Client: What surface does this antibody Fv cover on its target, a DUF4258 domain-containing protein from Ignavibacteria?
Target: MSNFILSEHAKKVITERKIDVKWIDQACRKPDHVDNDKKSINLEHRLKIITDYDNRVLRVVCNVESDPITIVTAFFDRRMKGELK
Starting antibody: VH: QVQLQESGPGLVKPSETLSLTCTVSGGSISDYAWSWIRQPPGKGLEWIGYIEYPDETYYNPSLKSRVTISVDTAKNQFSLNLNSVTAADTAVYYCARNYGFYGDSSSYYEILDVWGQGTPVTVSS VL: DIVMTQSPLSLPVTPGEPASMSCRSSQSLLDIFGESALDWYLQKPGQSPQLLIYLVSKRFSGVSDRFSGSGSGTNFTLKISRVEAEDVGVYYCMQHGDDLFTFGPGTKVDIK

Backbone model:
Amino acid sequence: MSNFILSEHAKKVITERKIDVKWIDQACRKPDHVDNDKKSINLEHRLKIITDYDNRVLRVVCNVESDPITIVTAFFDRRMKGELK
Amino acid sequence: QVQLQESGPGLVKPSETLSLTCTVSGGSISDYAWSWIRQPPGKGLEWIGYIEYPDETYYNPSLKSRVTISVDTAKNQFSLNLNSVTAADTAVYYCARNYGFYGDSSSYYEILDVWGQGTPVTVSS
Amino acid sequence: DIVMTQSPLSLPVTPGEPASMSCRSSQSLLDIFGESALDWYLQKPGQSPQLLIYLVSKRFSGVSDRFSGSGSGTNFTLKISRVEAEDVGVYYCMQHGDDLFTFGPGTKVDIK
């Protein structure tokens, strides 16, 4: 069972960016790093190293005001590759 | 200091495959995404597609059925194959780097920040 | 698909005077965070394109503050406050709001 809801925007970008939902789930459950959003106290970024995809870093933007949390957007953050751990 | 250089034949016969290579120096091809763009004589720019290492590709829908973009990490190169060319494919072909980042509002954004010099390709009998 | 248009297609200018050009998209480029994925590129004669402005109004590194961008949604403007001879070339707007790249047809800036 998933601990998150995908926003309509998140559904769109996951398809467009070819992001596997299992990677979103991994980032939500066991992030390798968590950042606060630069502008919104209700948003946090959960970062996960995706070993199945060249150790790229998936950045998942979450609204943590709700329970379950809402996934606002997600993308591979190329600048973070090799920067975690 | 990343530099890009296109190479390949300047003349291709109709119905054949156009093959170009972009050599990347001053950086690793596995760290970014990489685009091909073309410009027919006297006309504007048309994005062809990009690849993100190792194999994630995105293509202009108008060209998707004929285009393959690939990476060779051993040579630090990426390549364009365009099948079944016609005179309409005559253009200067550019390679470019996709530099990705997220902004203050958490939108993910890509810019084409480094371009090759361009290589002219003529499709003629 | 998103269609980009630009006006004017040809813009004769006099050095020292201001210049202005427009870009329009067939669909809104406004995202859920209030930003529009719209960039401006300059191609000087005989050169490759170079990035000038990204995210509507942000100047790329090394770009003169004579260049400014504005707009939102479907309508965008690039301004040059004082034209210099080196500003000659074709200015392309480009959108990336659908994770594809679409260029406008270009505005050719040339000295009168």

Consultant: It covers a patch of strands, helices and loops rich in arginine and lysine. Residues are numbered sequentially along each chain. All structures and changes in binding here come from computation, not measurement.

Client: What do heavy-chain Y58D and light-chain D99T do together?

Consultant: The modelled interface deteriorates. Heavy-chain Tyr58 lies against the target's Arg17 and Lys18 and hydrogen-bonds to the Arg17 backbone, whereas aspartate makes no lasting contact. Light-chain Thr99 gives up a salt bridge to Arg17. Either loss could be responsible.

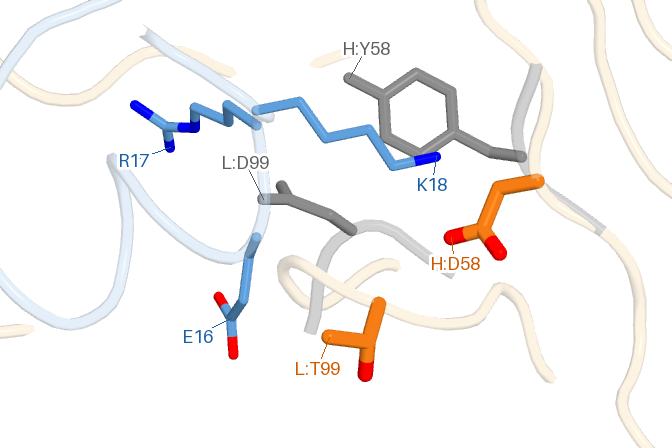
Heavy-chain Y58D and light-chain D99T by the target's Glu16, Arg17 and Lys18, with old side chains gray, new ones orange and target residues blue. These views use one predicted model apiece and draw its polar contacts as dashes; only those that persist from model to model count as bonds in the text.

Client: And light-chain I32Q?

Consultant: It is predicted to bind far more weakly. Light-chain Ile32 rests against the target's His9, and with glutamine the antibody has no reliable modelled placement. A nonpolar contact probably matters here, though the details are uncertain.

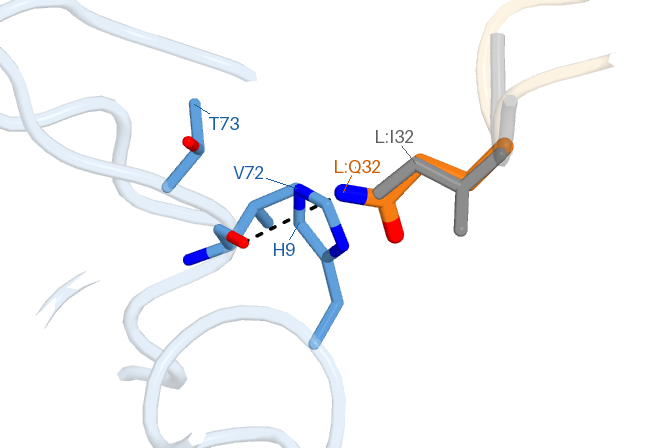
Light-chain I32Q with the target's His9, Val72 and Thr73.

Client: How about heavy-chain G103S?

Consultant: That is expected to hurt. Glycine grazes the target's Lys38 and serine holds no contact, although neighbouring heavy-chain Asp104 gains a salt bridge to that lysine. The contacts don't explain the result; perhaps the loop needs glycine's flexibility.

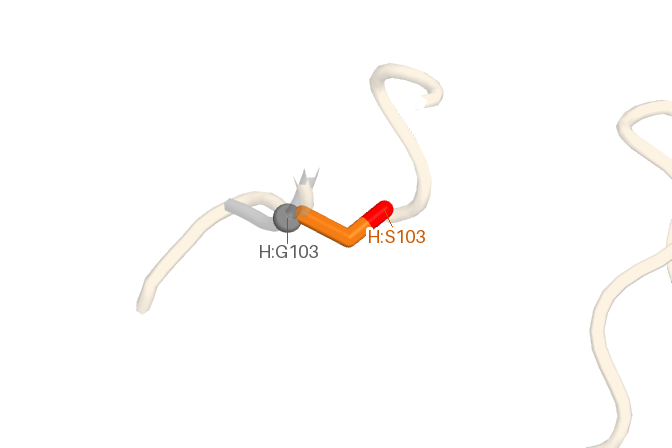
Heavy-chain G103S, with no target residue near enough to draw.

Client: What about heavy-chain Y58F with light-chain D99N?

Consultant: The modelled interaction gets stronger. Phenylalanine keeps the ring against the target's Arg17 and Lys18, without the hydrogen bond. Asparagine gives up the Arg17 salt bridge but removes a negative charge beside the target's Glu16. Keeping the ring while easing repulsion may explain it, though neither mutation is isolated. This candidate becomes the running best.

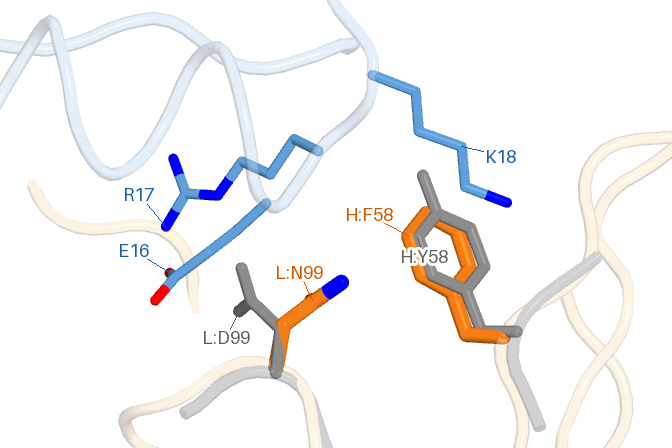
Heavy-chain Y58F and light-chain D99N near the target's Glu16, Arg17 and Lys18.

Client: On that background, what does light-chain F33W do?

Consultant: It is predicted to weaken binding. Phenylalanine sits against the target's Val72 and Thr73, while tryptophan keeps only Val72. Heavy-chain Tyr102 also loses a hydrogen bond to the target's Arg59, so the larger ring may shift the fit.

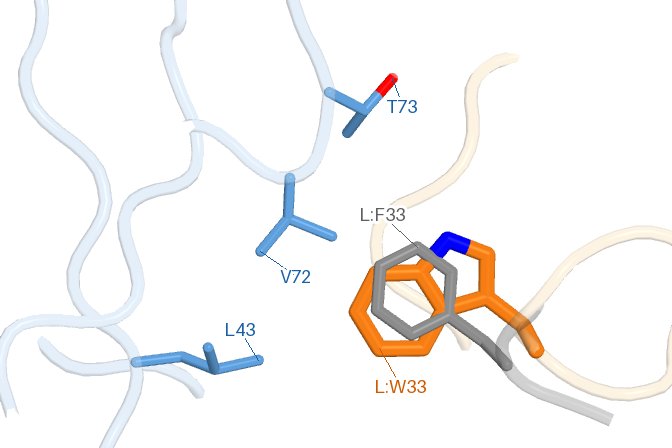
Light-chain F33W beside the target's Leu43, Val72 and Thr73.

Client: And heavy-chain E110S?

Consultant: The modelled interaction gets weaker. This CDR-H3 glutamate forms a salt bridge with the target's Arg78. Serine, short and neutral, makes no persistent contact, which suggests the charge pairing is valuable.

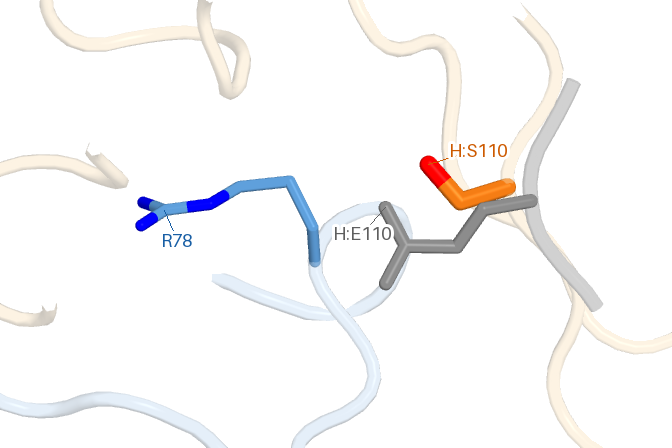
Heavy-chain E110S with the target's Arg78.

Client: What happens with heavy-chain Y32D?

Consultant: The modelled interface improves. In CDR-H1, tyrosine only brushes the target's Arg78, whereas aspartate forms salt bridges with Arg78 and Arg79. Heavy-chain Asn98 and Gly100 gain backbone hydrogen bonds to those arginines, though heavy-chain Tyr108 loses a bond to Arg78. A smaller residue may let the loops settle closer. The mutation joins the running best.

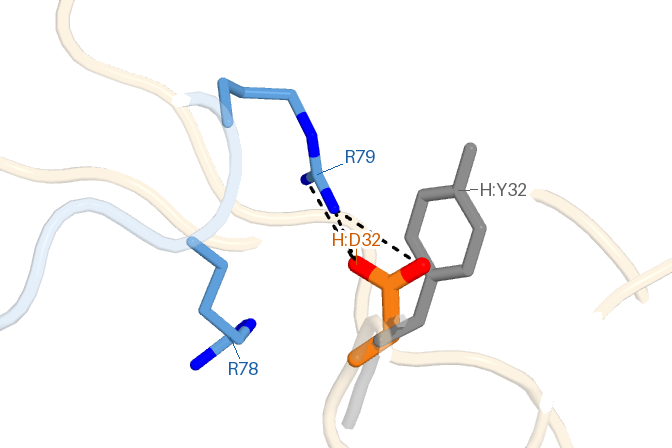
Heavy-chain Y32D facing the target's Arg78 and Arg79.

Client: Suppose heavy-chain E52Y is paired with light-chain N99D?

Consultant: The pair is expected to hurt. Heavy-chain Tyr52 touches the target's Arg56 and Arg78 but forfeits glutamate's salt bridges to both. Light-chain Asp99 regains the bridge to the target's Arg17, along with the like charge near Glu16. The two effects can't be separated.

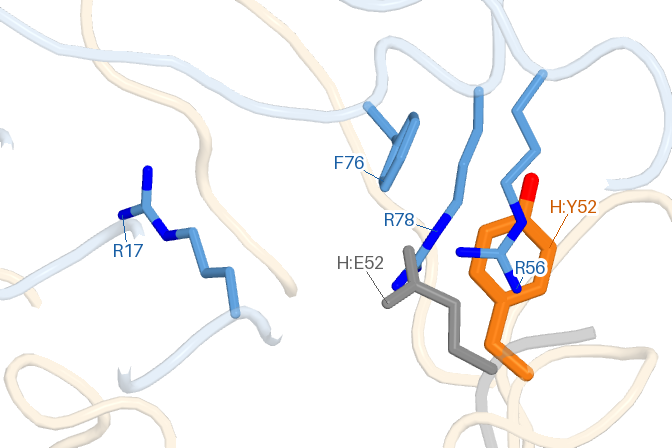
Heavy-chain E52Y among the target's Arg17, Arg56, Phe76 and Arg78.

Client: What does heavy-chain Y108E do?

Consultant: That candidate is predicted to bind more weakly. Tyrosine lies against the target's Phe75 and Asp77 and hydrogen-bonds to the Arg78 backbone. Glutamate still touches Phe75 and pairs with Arg17 and Arg78, but heavy-chain Asp32 loses its Arg78 bridge. Another acid apparently can't replace the ring's broad surface.

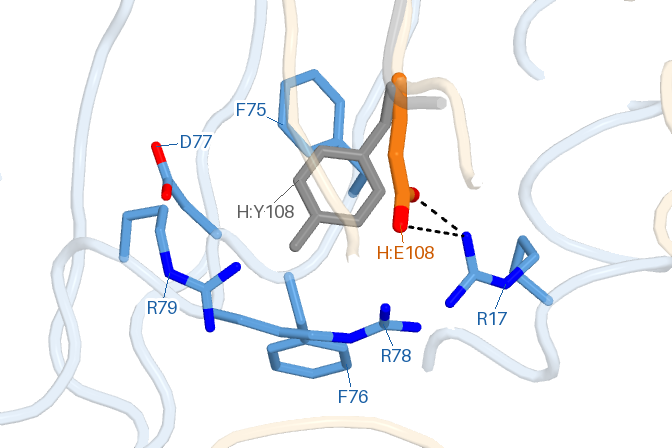
Heavy-chain Y108E near the target's Arg17, Phe75, Asp77 and Arg78.

Client: And heavy-chain Y102W?

Consultant: Predicted binding stays about the same. Both rings nestle against the target's Lys38, His45, Arg59 and Phe75, and tryptophan's added hydrogen bond to Asp77 brings no clear benefit. Either aromatic seems to suit, and the running best keeps tyrosine.

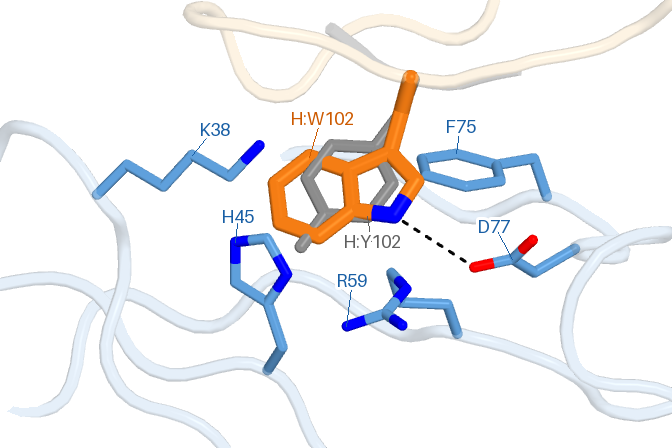
Heavy-chain Y102W with the target's Lys38, His45, Arg59, Phe75 and Asp77.

Client: How does heavy-chain D104G fare?

Consultant: The modelled interface deteriorates. Both residues merely skim the target's Lys38 and Lys39, but heavy-chain Tyr102 and Gly103 lose their contacts with Lys38. Aspartate may steady the loop or attract the lysines from a distance.

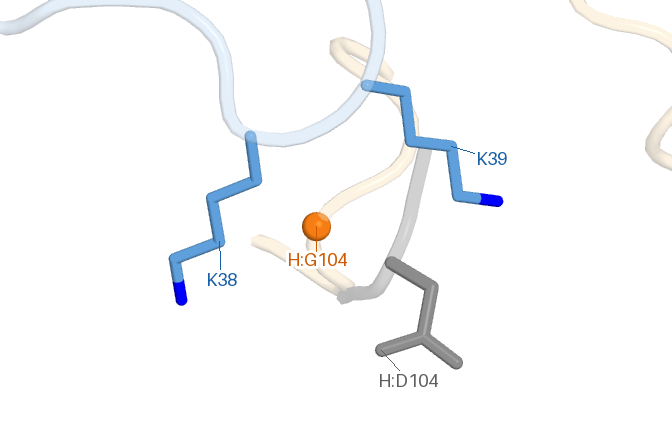
Heavy-chain D104G by the target's Lys38 and Lys39.

Client: What about heavy-chain E56L?

Consultant: It is predicted to strengthen binding. Glutamate leans on the target's Lys18 without a salt bridge; leucine covers both Arg17 and Lys18, probably favoring their hydrocarbon stems. Nearby CDR-H2 contacts rearrange, with some lost and heavy-chain Tyr50 gaining a hydrogen bond to Arg17. This is the new running best.

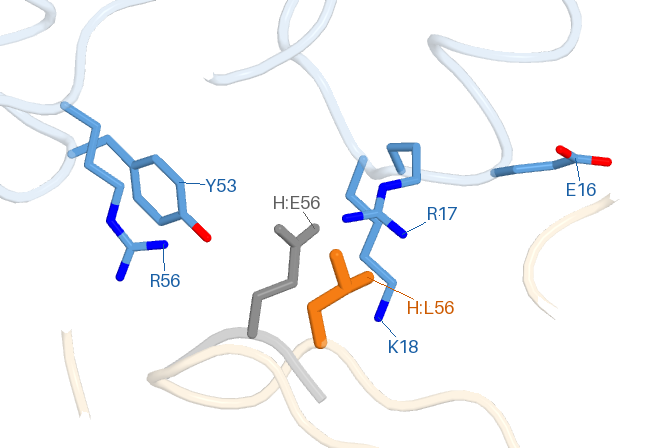
Heavy-chain E56L near the target's Glu16, Arg17, Lys18, Tyr53 and Arg56.

Client: And heavy-chain D32T from there?

Consultant: The modelled interaction is essentially unchanged. Threonine loses aspartate's salt bridge to the target's Arg79 and hardly reaches Arg78. So the earlier gain here may owe more to shedding tyrosine's bulk than to adding charge. Aspartate stays.

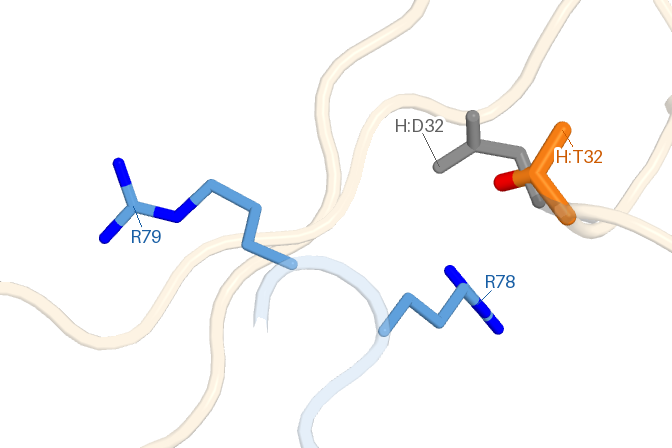
Heavy-chain D32T with the target's Arg78 and Arg79.

Client: What comes of heavy-chain Y108F?

Consultant: It is expected neither to help nor to hurt. Phenylalanine keeps contact with the target's Phe75 and Arg78, losing Asp77 and the backbone hydrogen bond. Given the glutamate result, the ring seems to matter more than the hydroxyl. Tyrosine is retained.

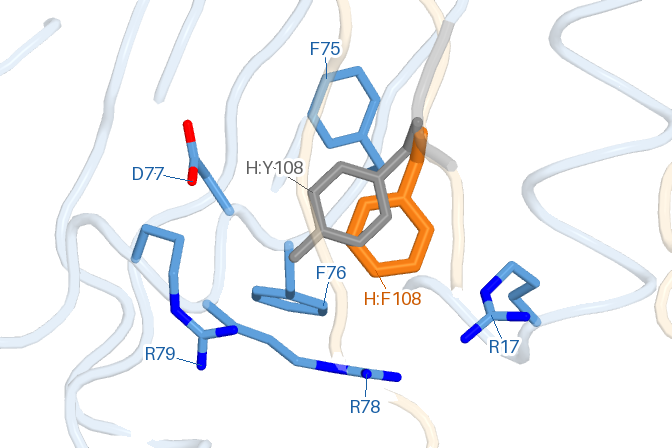
Heavy-chain Y108F near the target's Phe75, Asp77 and Arg78.

Client: And heavy-chain F58N together with heavy-chain S106T?

Consultant: The modelled interaction gets weaker. Heavy-chain Phe58 rests on the target's Arg17, while heavy-chain Ser106 hydrogen-bonds to the target's Asp37 and His45 and touches Val61. Neither replacement holds a contact, and heavy-chain Tyr50, Glu52 and Glu110 all lose Arg17. The missing ring, crowding by threonine's methyl, or both could be responsible.

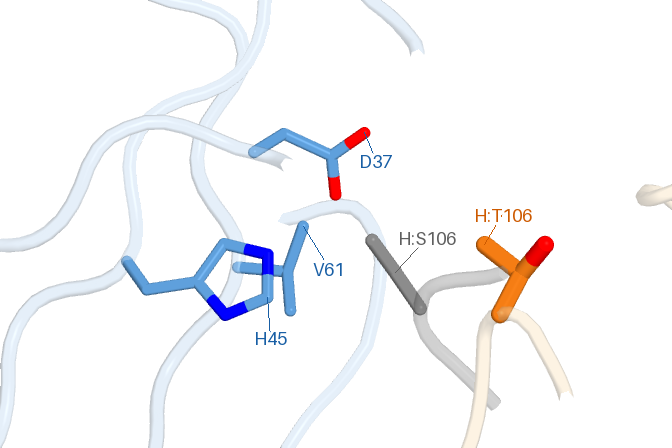
Heavy-chain S106T beside the target's Asp37, His45 and Val61.

Client: Which design is best overall?

Consultant: The one carrying heavy-chain Y32D, E56L and Y58F with light-chain D99N. It is predicted to bind far more tightly than the start, with a confidently modelled interface.
Final antibody: VH: QVQLQESGPGLVKPSETLSLTCTVSGGSISDDAWSWIRQPPGKGLEWIGYIEYPDLTFYNPSLKSRVTISVDTAKNQFSLNLNSVTAADTAVYYCARNYGFYGDSSSYYEILDVWGQGTPVTVSS VL: DIVMTQSPLSLPVTPGEPASMSCRSSQSLLDIFGESALDWYLQKPGQSPQLLIYLVSKRFSGVSDRFSGSGSGTNFTLKISRVEAEDVGVYYCMQHGDNLFTFGPGTKVDIK

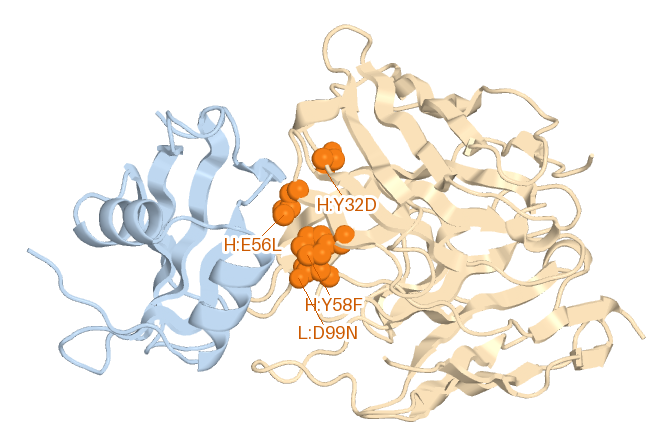
The whole final complex, with the target pale blue, the binder pale orange and the side chains that differ from the start as orange spheres.

Client: So what does this target want from a binder?

Consultant: The predictions favor acids that pair with the target's Arg17, Arg56 and Arg78, as heavy-chain Glu110 and probably Glu52 do, alongside nonpolar cover for Arg17 and Lys18 from heavy-chain Leu56 and probably Phe58. They favor aromatic rings at heavy-chain 102 and 108 around the target's Phe75, and a small residue at heavy-chain 32. Light-chain Ile32 suits the target's His9, and light-chain Phe33 suits its Val72 and Thr73. Asparagine at light-chain 99 and serine at heavy-chain 106 also seem preferable, though only paired mutations support this.

They disfavor glutamine at light-chain 32, a larger ring at light-chain 33, and disturbing heavy-chain Gly103 or Asp104. Even on this positively charged surface, trading a well-seated ring for an acid is expected to hurt.